Interviewer: A lone tryptophan sits beside a run of acidic helix residues at this site on our target, a Nudix hydrolase domain-containing protein. The target sequence is MSDVRAKIAELIKKVNPFDSEEQEHIQDALDWIASGVEIFRIEKPAVPLKHLVSYSVLVDSKERKVLLLDHKKALKKLPSGGHIDKDEMPFETAKRELAEELGIEPKPTLNNSDIPVFVTVTKTVGLTPGHIDVSLWFVFEGDSKLKINDESEEFRKEFDGFHWLGFDEILLMPIEEFDPNMHRFVNKLKKII

The starting nanobody, numbered sequentially along its chain, is QVKLQESGGGLVQPGESLTLSCAVSVRLDDNIAMGWYRQAPGKQREMVASIFDPENTNYLDSVKGRFTVSRDNTKNTVKLQMNSLKPEDTAIYYCNAIDEVTLRFRDYWGQGTQVTVSS

How are its mutants judged?

Designer: Every structure and binding outcome here is computed, not measured. Each mutant is compared with the parent sequence, the best design so far.

Interviewer: What does arginine 104 to leucine do, in the binder's CDR3?

Designer: It is expected to hurt. The arginine lies against the target's Glu24, Gln27 and Asp28, forming salt bridges with Glu24 and Asp31. The mutant has no reliable pose, plausibly because leucine offers this acidic helix no charge.

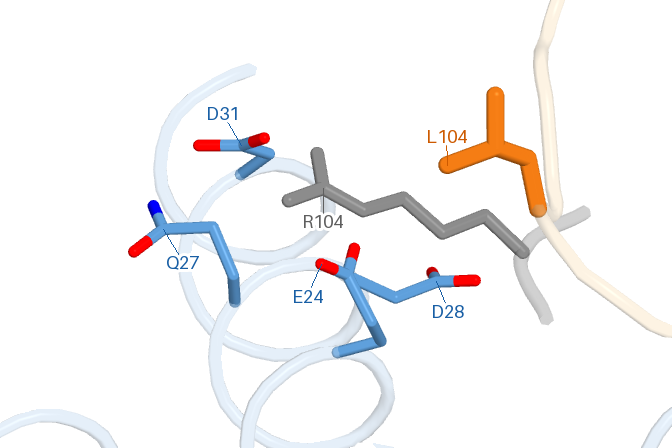
Arginine 104 to leucine is overlaid on the parent pose near Glu24 and Asp31, with the old side chain gray, the new orange and target residues blue. Each close-up shows one of several predicted models, with close polar atoms joined by dashes; the text goes by what most predictions agree on, which may be fewer bonds.

Interviewer: And arginine 104 to tyrosine with phenylalanine 105 to aspartate?

Designer: Together they are expected to reduce affinity sharply. Phe105 packs against the target's Val121, Thr122, Lys123 and Ile132, and no dependable pose emerges without these two residues. Losing the salt bridges or charging a nonpolar contact could each be responsible.

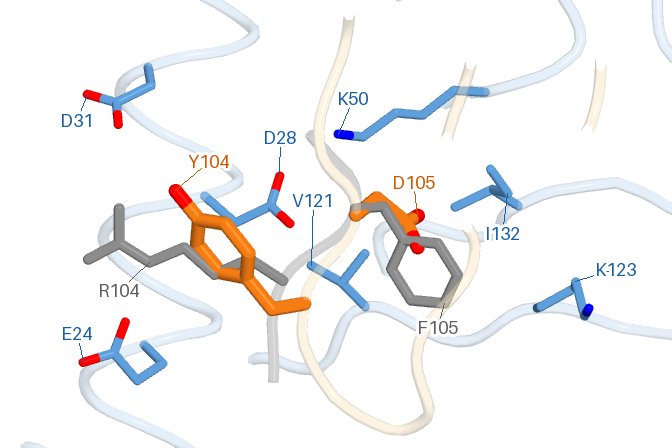
Arginine 104 to tyrosine and phenylalanine 105 to aspartate are overlaid on the parent pose near Glu24, Val121 and Ile132.

Interviewer: What about phenylalanine 105 to tyrosine alone?

Designer: That is expected to help, and it enters the parent sequence. The ring still meets the target's Val121, Lys123 and Ile132, though the Thr122 contact and a backbone bond to Asp28 drop out. A new hydrogen bond to the Lys123 backbone, suited to tyrosine's hydroxyl, may explain the gain.

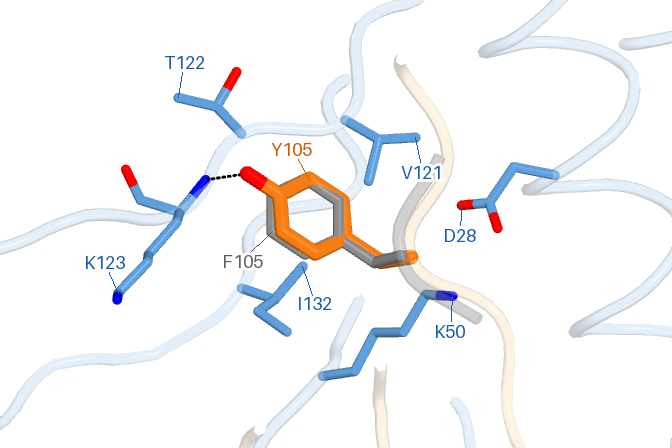
Phenylalanine 105 to tyrosine is shown with Val121, Lys123 and Ile132.

Interviewer: How does asparagine 58 to tryptophan fare, in CDR2?

Designer: It is expected to hurt badly. Asn58 rests on Ala46 in a target loop, and the mutant cannot be placed with confidence. Perhaps the large ring lacks room.

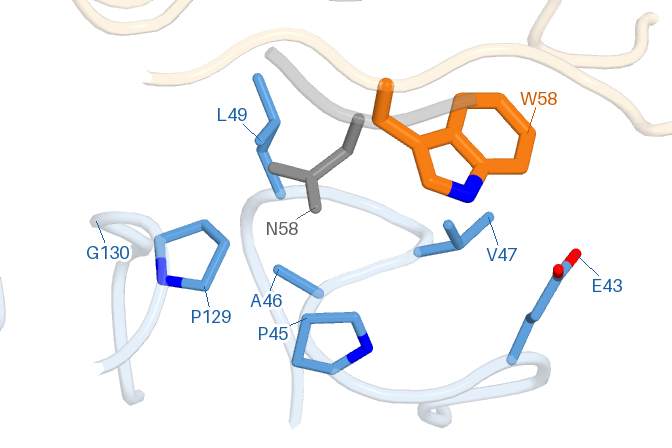
Asparagine 58 to tryptophan is shown with Pro45, Ala46 and Val47.

Interviewer: Take phenylalanine 52 to lysine with tyrosine 105 to asparagine.

Designer: Affinity is expected to fall steeply, and the pose becomes uncertain. Phe52, in CDR2, packs on the target's Leu49, Lys123 and Ile132, sharing the latter two with Tyr105. Both rings go at once, so neither mutation can be singled out.

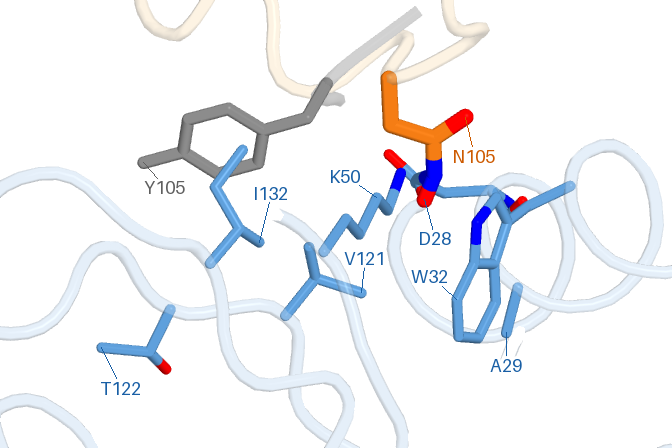
Tyrosine 105 to asparagine is shown with Lys50, Val121 and Ile132.

Interviewer: And tyrosine 105 to valine?

Designer: Affinity is expected to stay about level, so tyrosine stays. Valine gives up the ring's contacts and packs only on the target's Lys50. The binder's Leu103 now reaches Val121 and Thr122 and bonds through its backbone to Lys50, which may compensate.

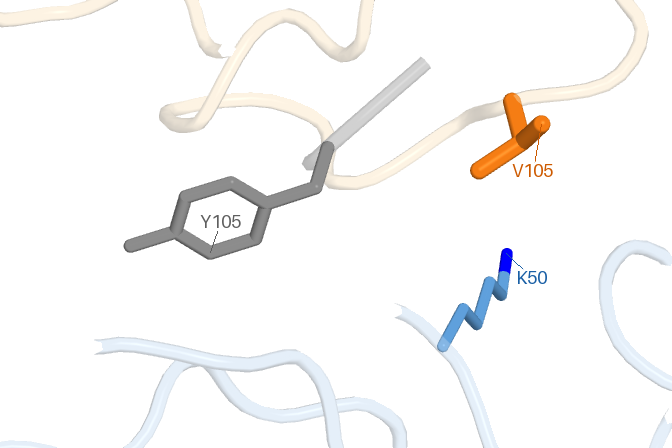
Tyrosine 105 to valine is shown beside Lys50, with the old binder overlaid on the new pose.

Interviewer: What of serine 50 to glutamate with arginine 104 to glycine?

Designer: The pair is expected to hurt greatly, leaving no trustworthy pose. Ser50, in CDR2, touches the target's Leu49, an awkward neighbour for a charge, while glycine cannot keep the arginine's salt bridge to Glu24. Either could matter.

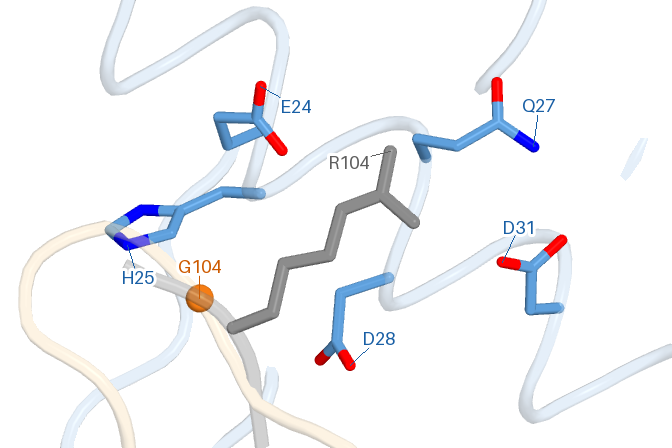
Arginine 104 to glycine is overlaid on the parent pose near Glu24, Asp28 and Asp31.

Interviewer: How about aspartate 107 to leucine, in CDR3?

Designer: It is expected to enhance affinity greatly, and the parent sequence takes it on. A salt bridge with the target's Lys50 gives way to packing on Val37, and the binder's Ile98 shifts from Lys50 to Leu49. Nonpolar contact seems worth more here than that charge pair.

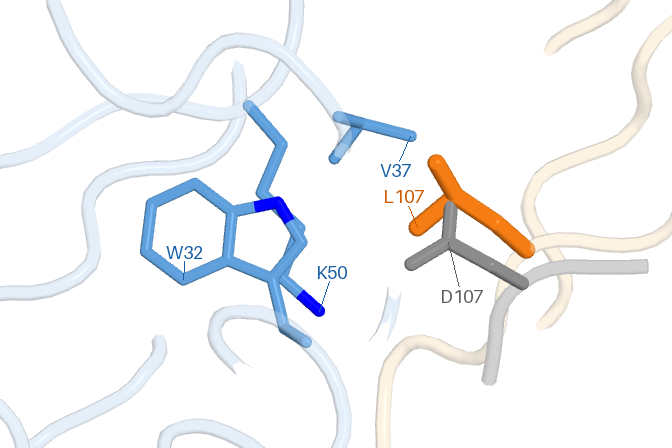
Aspartate 107 to leucine is shown with Trp32, Val37 and Lys50.

Interviewer: And alanine 33 to leucine, in CDR1?

Designer: This one is expected to reduce affinity severely. Alanine only grazes the target's Leu49, whereas leucine presses on Leu49, Gly130 and His131. The binder's Phe52 loses Leu49 and Gly130, suggesting that the added bulk displaces a useful neighbour.

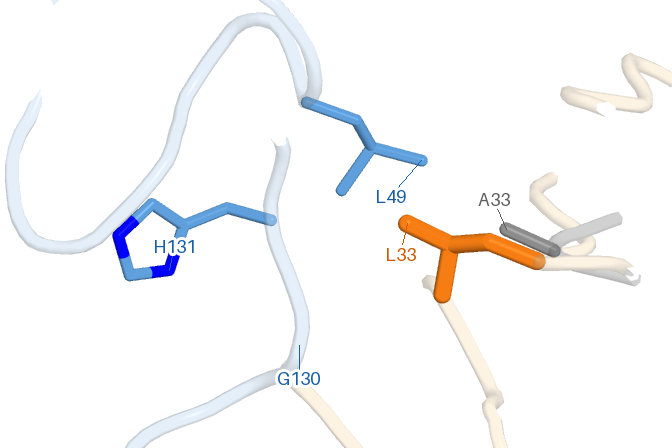
Alanine 33 to leucine is shown with Leu49, Gly130 and His131.

Interviewer: What happens with leucine 103 to proline, in CDR3?

Designer: Proline is expected to hurt. It keeps leucine's packing on the target's Glu21 and Glu24 and adds packing and a backbone bond to His25. Those contacts don't explain the loss, though proline may constrain the loop unfavourably.

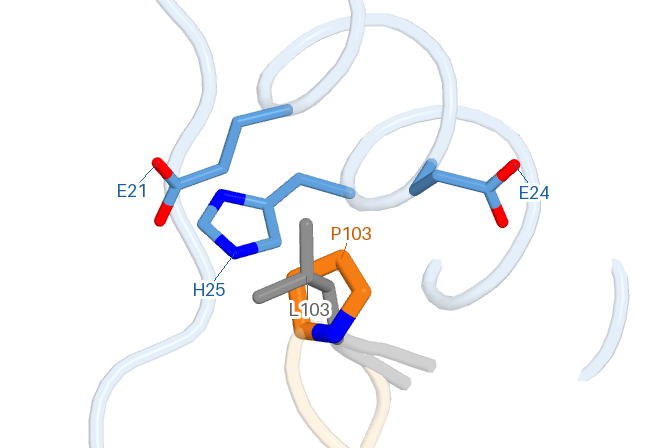
Leucine 103 to proline is shown with Glu21, Glu24 and His25.

Interviewer: Consider tyrosine 59 to histidine with leucine 107 to phenylalanine.

Designer: They are expected to reduce affinity. Either residue at CDR2 position 59 merely brushes the target's Glu43 and Val47. Phe107 trades Val37 for Trp32 and Lys50, while the binder's Ile98 loses Leu49 and Tyr105 loses its backbone bond to Lys50. That rearrangement may be the cost, but neither mutation is tested alone.

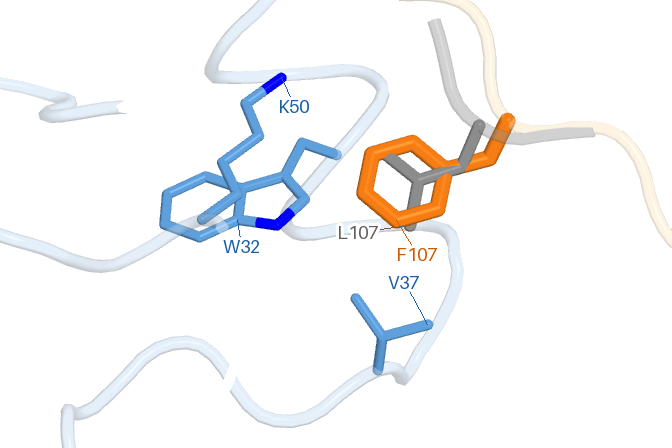
Leucine 107 to phenylalanine is shown with Trp32, Val37 and Lys50.

Interviewer: And leucine 103 to glutamine?

Designer: It is expected to make little difference, so leucine remains. Glutamine also packs on the target's Glu21 and Glu24, adding a backbone bond to His25. Apparently this position accepts a flexible polar side chain too.

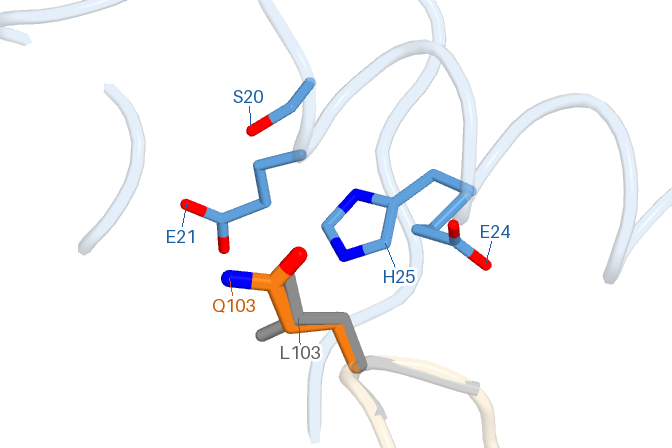
Leucine 103 to glutamine is shown with Glu21, Glu24 and His25.

Interviewer: What about arginine 106 to tyrosine, also in CDR3?

Designer: It is expected to hurt considerably, with no convincing pose. Arg106 hardly reaches the target's Asp28, so direct contacts don't account for this. Its charge may complement the acidic helix from a distance, or it may support the loop's shape.

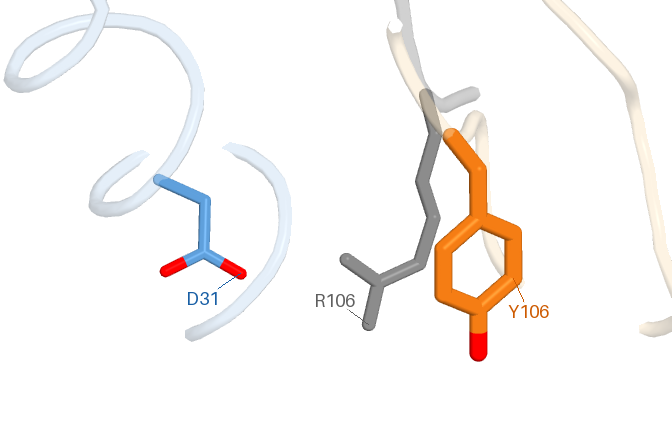
Arginine 106 to tyrosine is shown beside Asp31.

Interviewer: And arginine 104 to histidine?

Designer: Affinity is expected to drop heavily. Histidine packs on and hydrogen bonds to the target's Glu24, but both salt bridges vanish, along with the Gln27 and Asp28 contacts. Shorter and mostly uncharged, it probably cannot span the acidic patch.

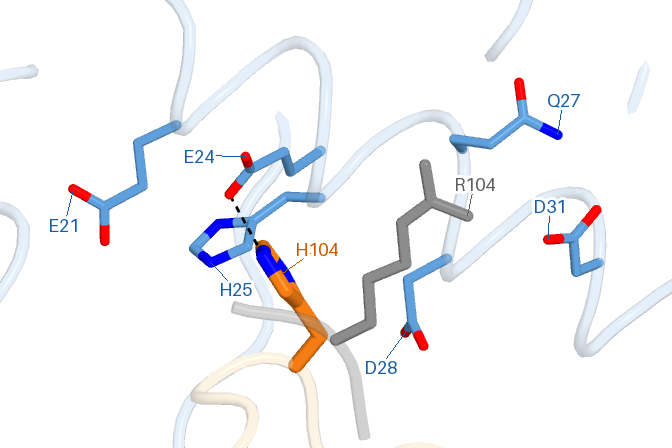
Arginine 104 to histidine is shown with Glu24, Gln27, Asp28 and Asp31.

Interviewer: How do phenylalanine 52 to tryptophan and aspartate 99 to arginine fare?

Designer: They are expected to enhance affinity, and both join the parent sequence. Trp52 keeps the target's Leu49, Lys123 and Gly130, adding Ile132 and a hydrogen bond to the Gly130 backbone. Position 99, in CDR3, has no lasting target contact either way, but its charge reversal could suit the acidic site, so the credit cannot be divided.

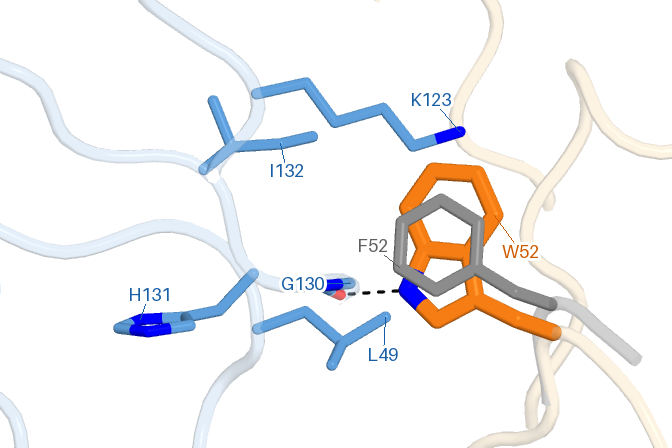
Phenylalanine 52 to tryptophan is shown with Leu49, Lys123, Gly130 and Ile132.

Interviewer: And alanine 33 to glycine with tyrosine 105 to serine?

Designer: That combination is expected to hurt a great deal, and no pose is well supported. Ala33 only skims the target's Leu49, while Tyr105 covers Val121, Lys123 and Ile132. Serine may be too small and polar, or glycine may loosen CDR1.

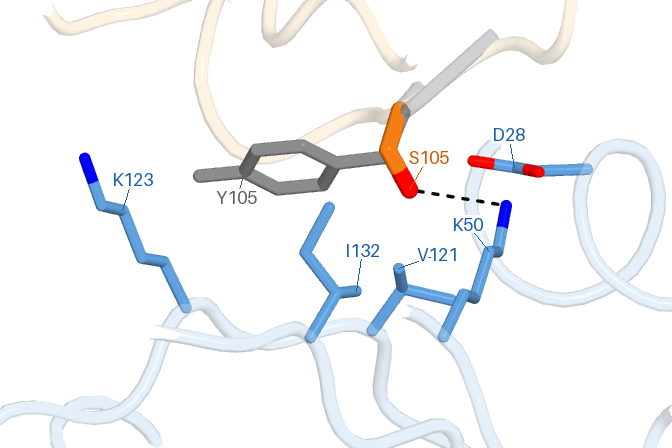
Tyrosine 105 to serine is shown with Val121, Lys123 and Ile132.

Interviewer: Which design comes out best overall?

Designer: The one carrying Trp52, Arg99, Tyr105 and Leu107. It is expected to bind far better than the start, with a confidently modelled interface. Its sequence is QVKLQESGGGLVQPGESLTLSCAVSVRLDDNIAMGWYRQAPGKQREMVASIWDPENTNYLDSVKGRFTVSRDNTKNTVKLQMNSLKPEDTAIYYCNAIREVTLRYRLYWGQGTQVTVSS

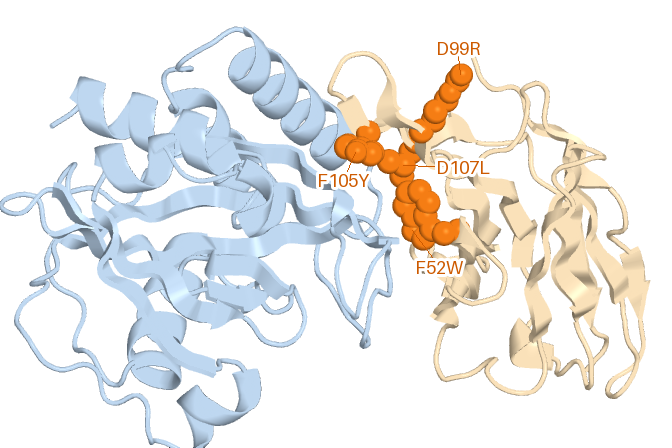
The final complex has the target in pale blue, the binder in pale orange and the changed side chains as orange spheres.

Interviewer: So what does this target want from a binder?

Designer: The predictions favor a long, positive side chain at binder position 104, bridging the target's Glu24 and Asp31, with arginine also retained at 106. They favor tyrosine at 105 against Val121, Lys123 and Ile132, although valine does about as well. Leucine suits 107 beside Val37, and a large aromatic suits 52 over Leu49 and Gly130, with tryptophan supported only alongside Arg99. Position 103 takes leucine or glutamine.

They disfavor bulk at 33 and 58, proline at 103 and losing the charge at 104. Aspartate, asparagine and serine at 105 also look risky, though each appears only with a second mutation.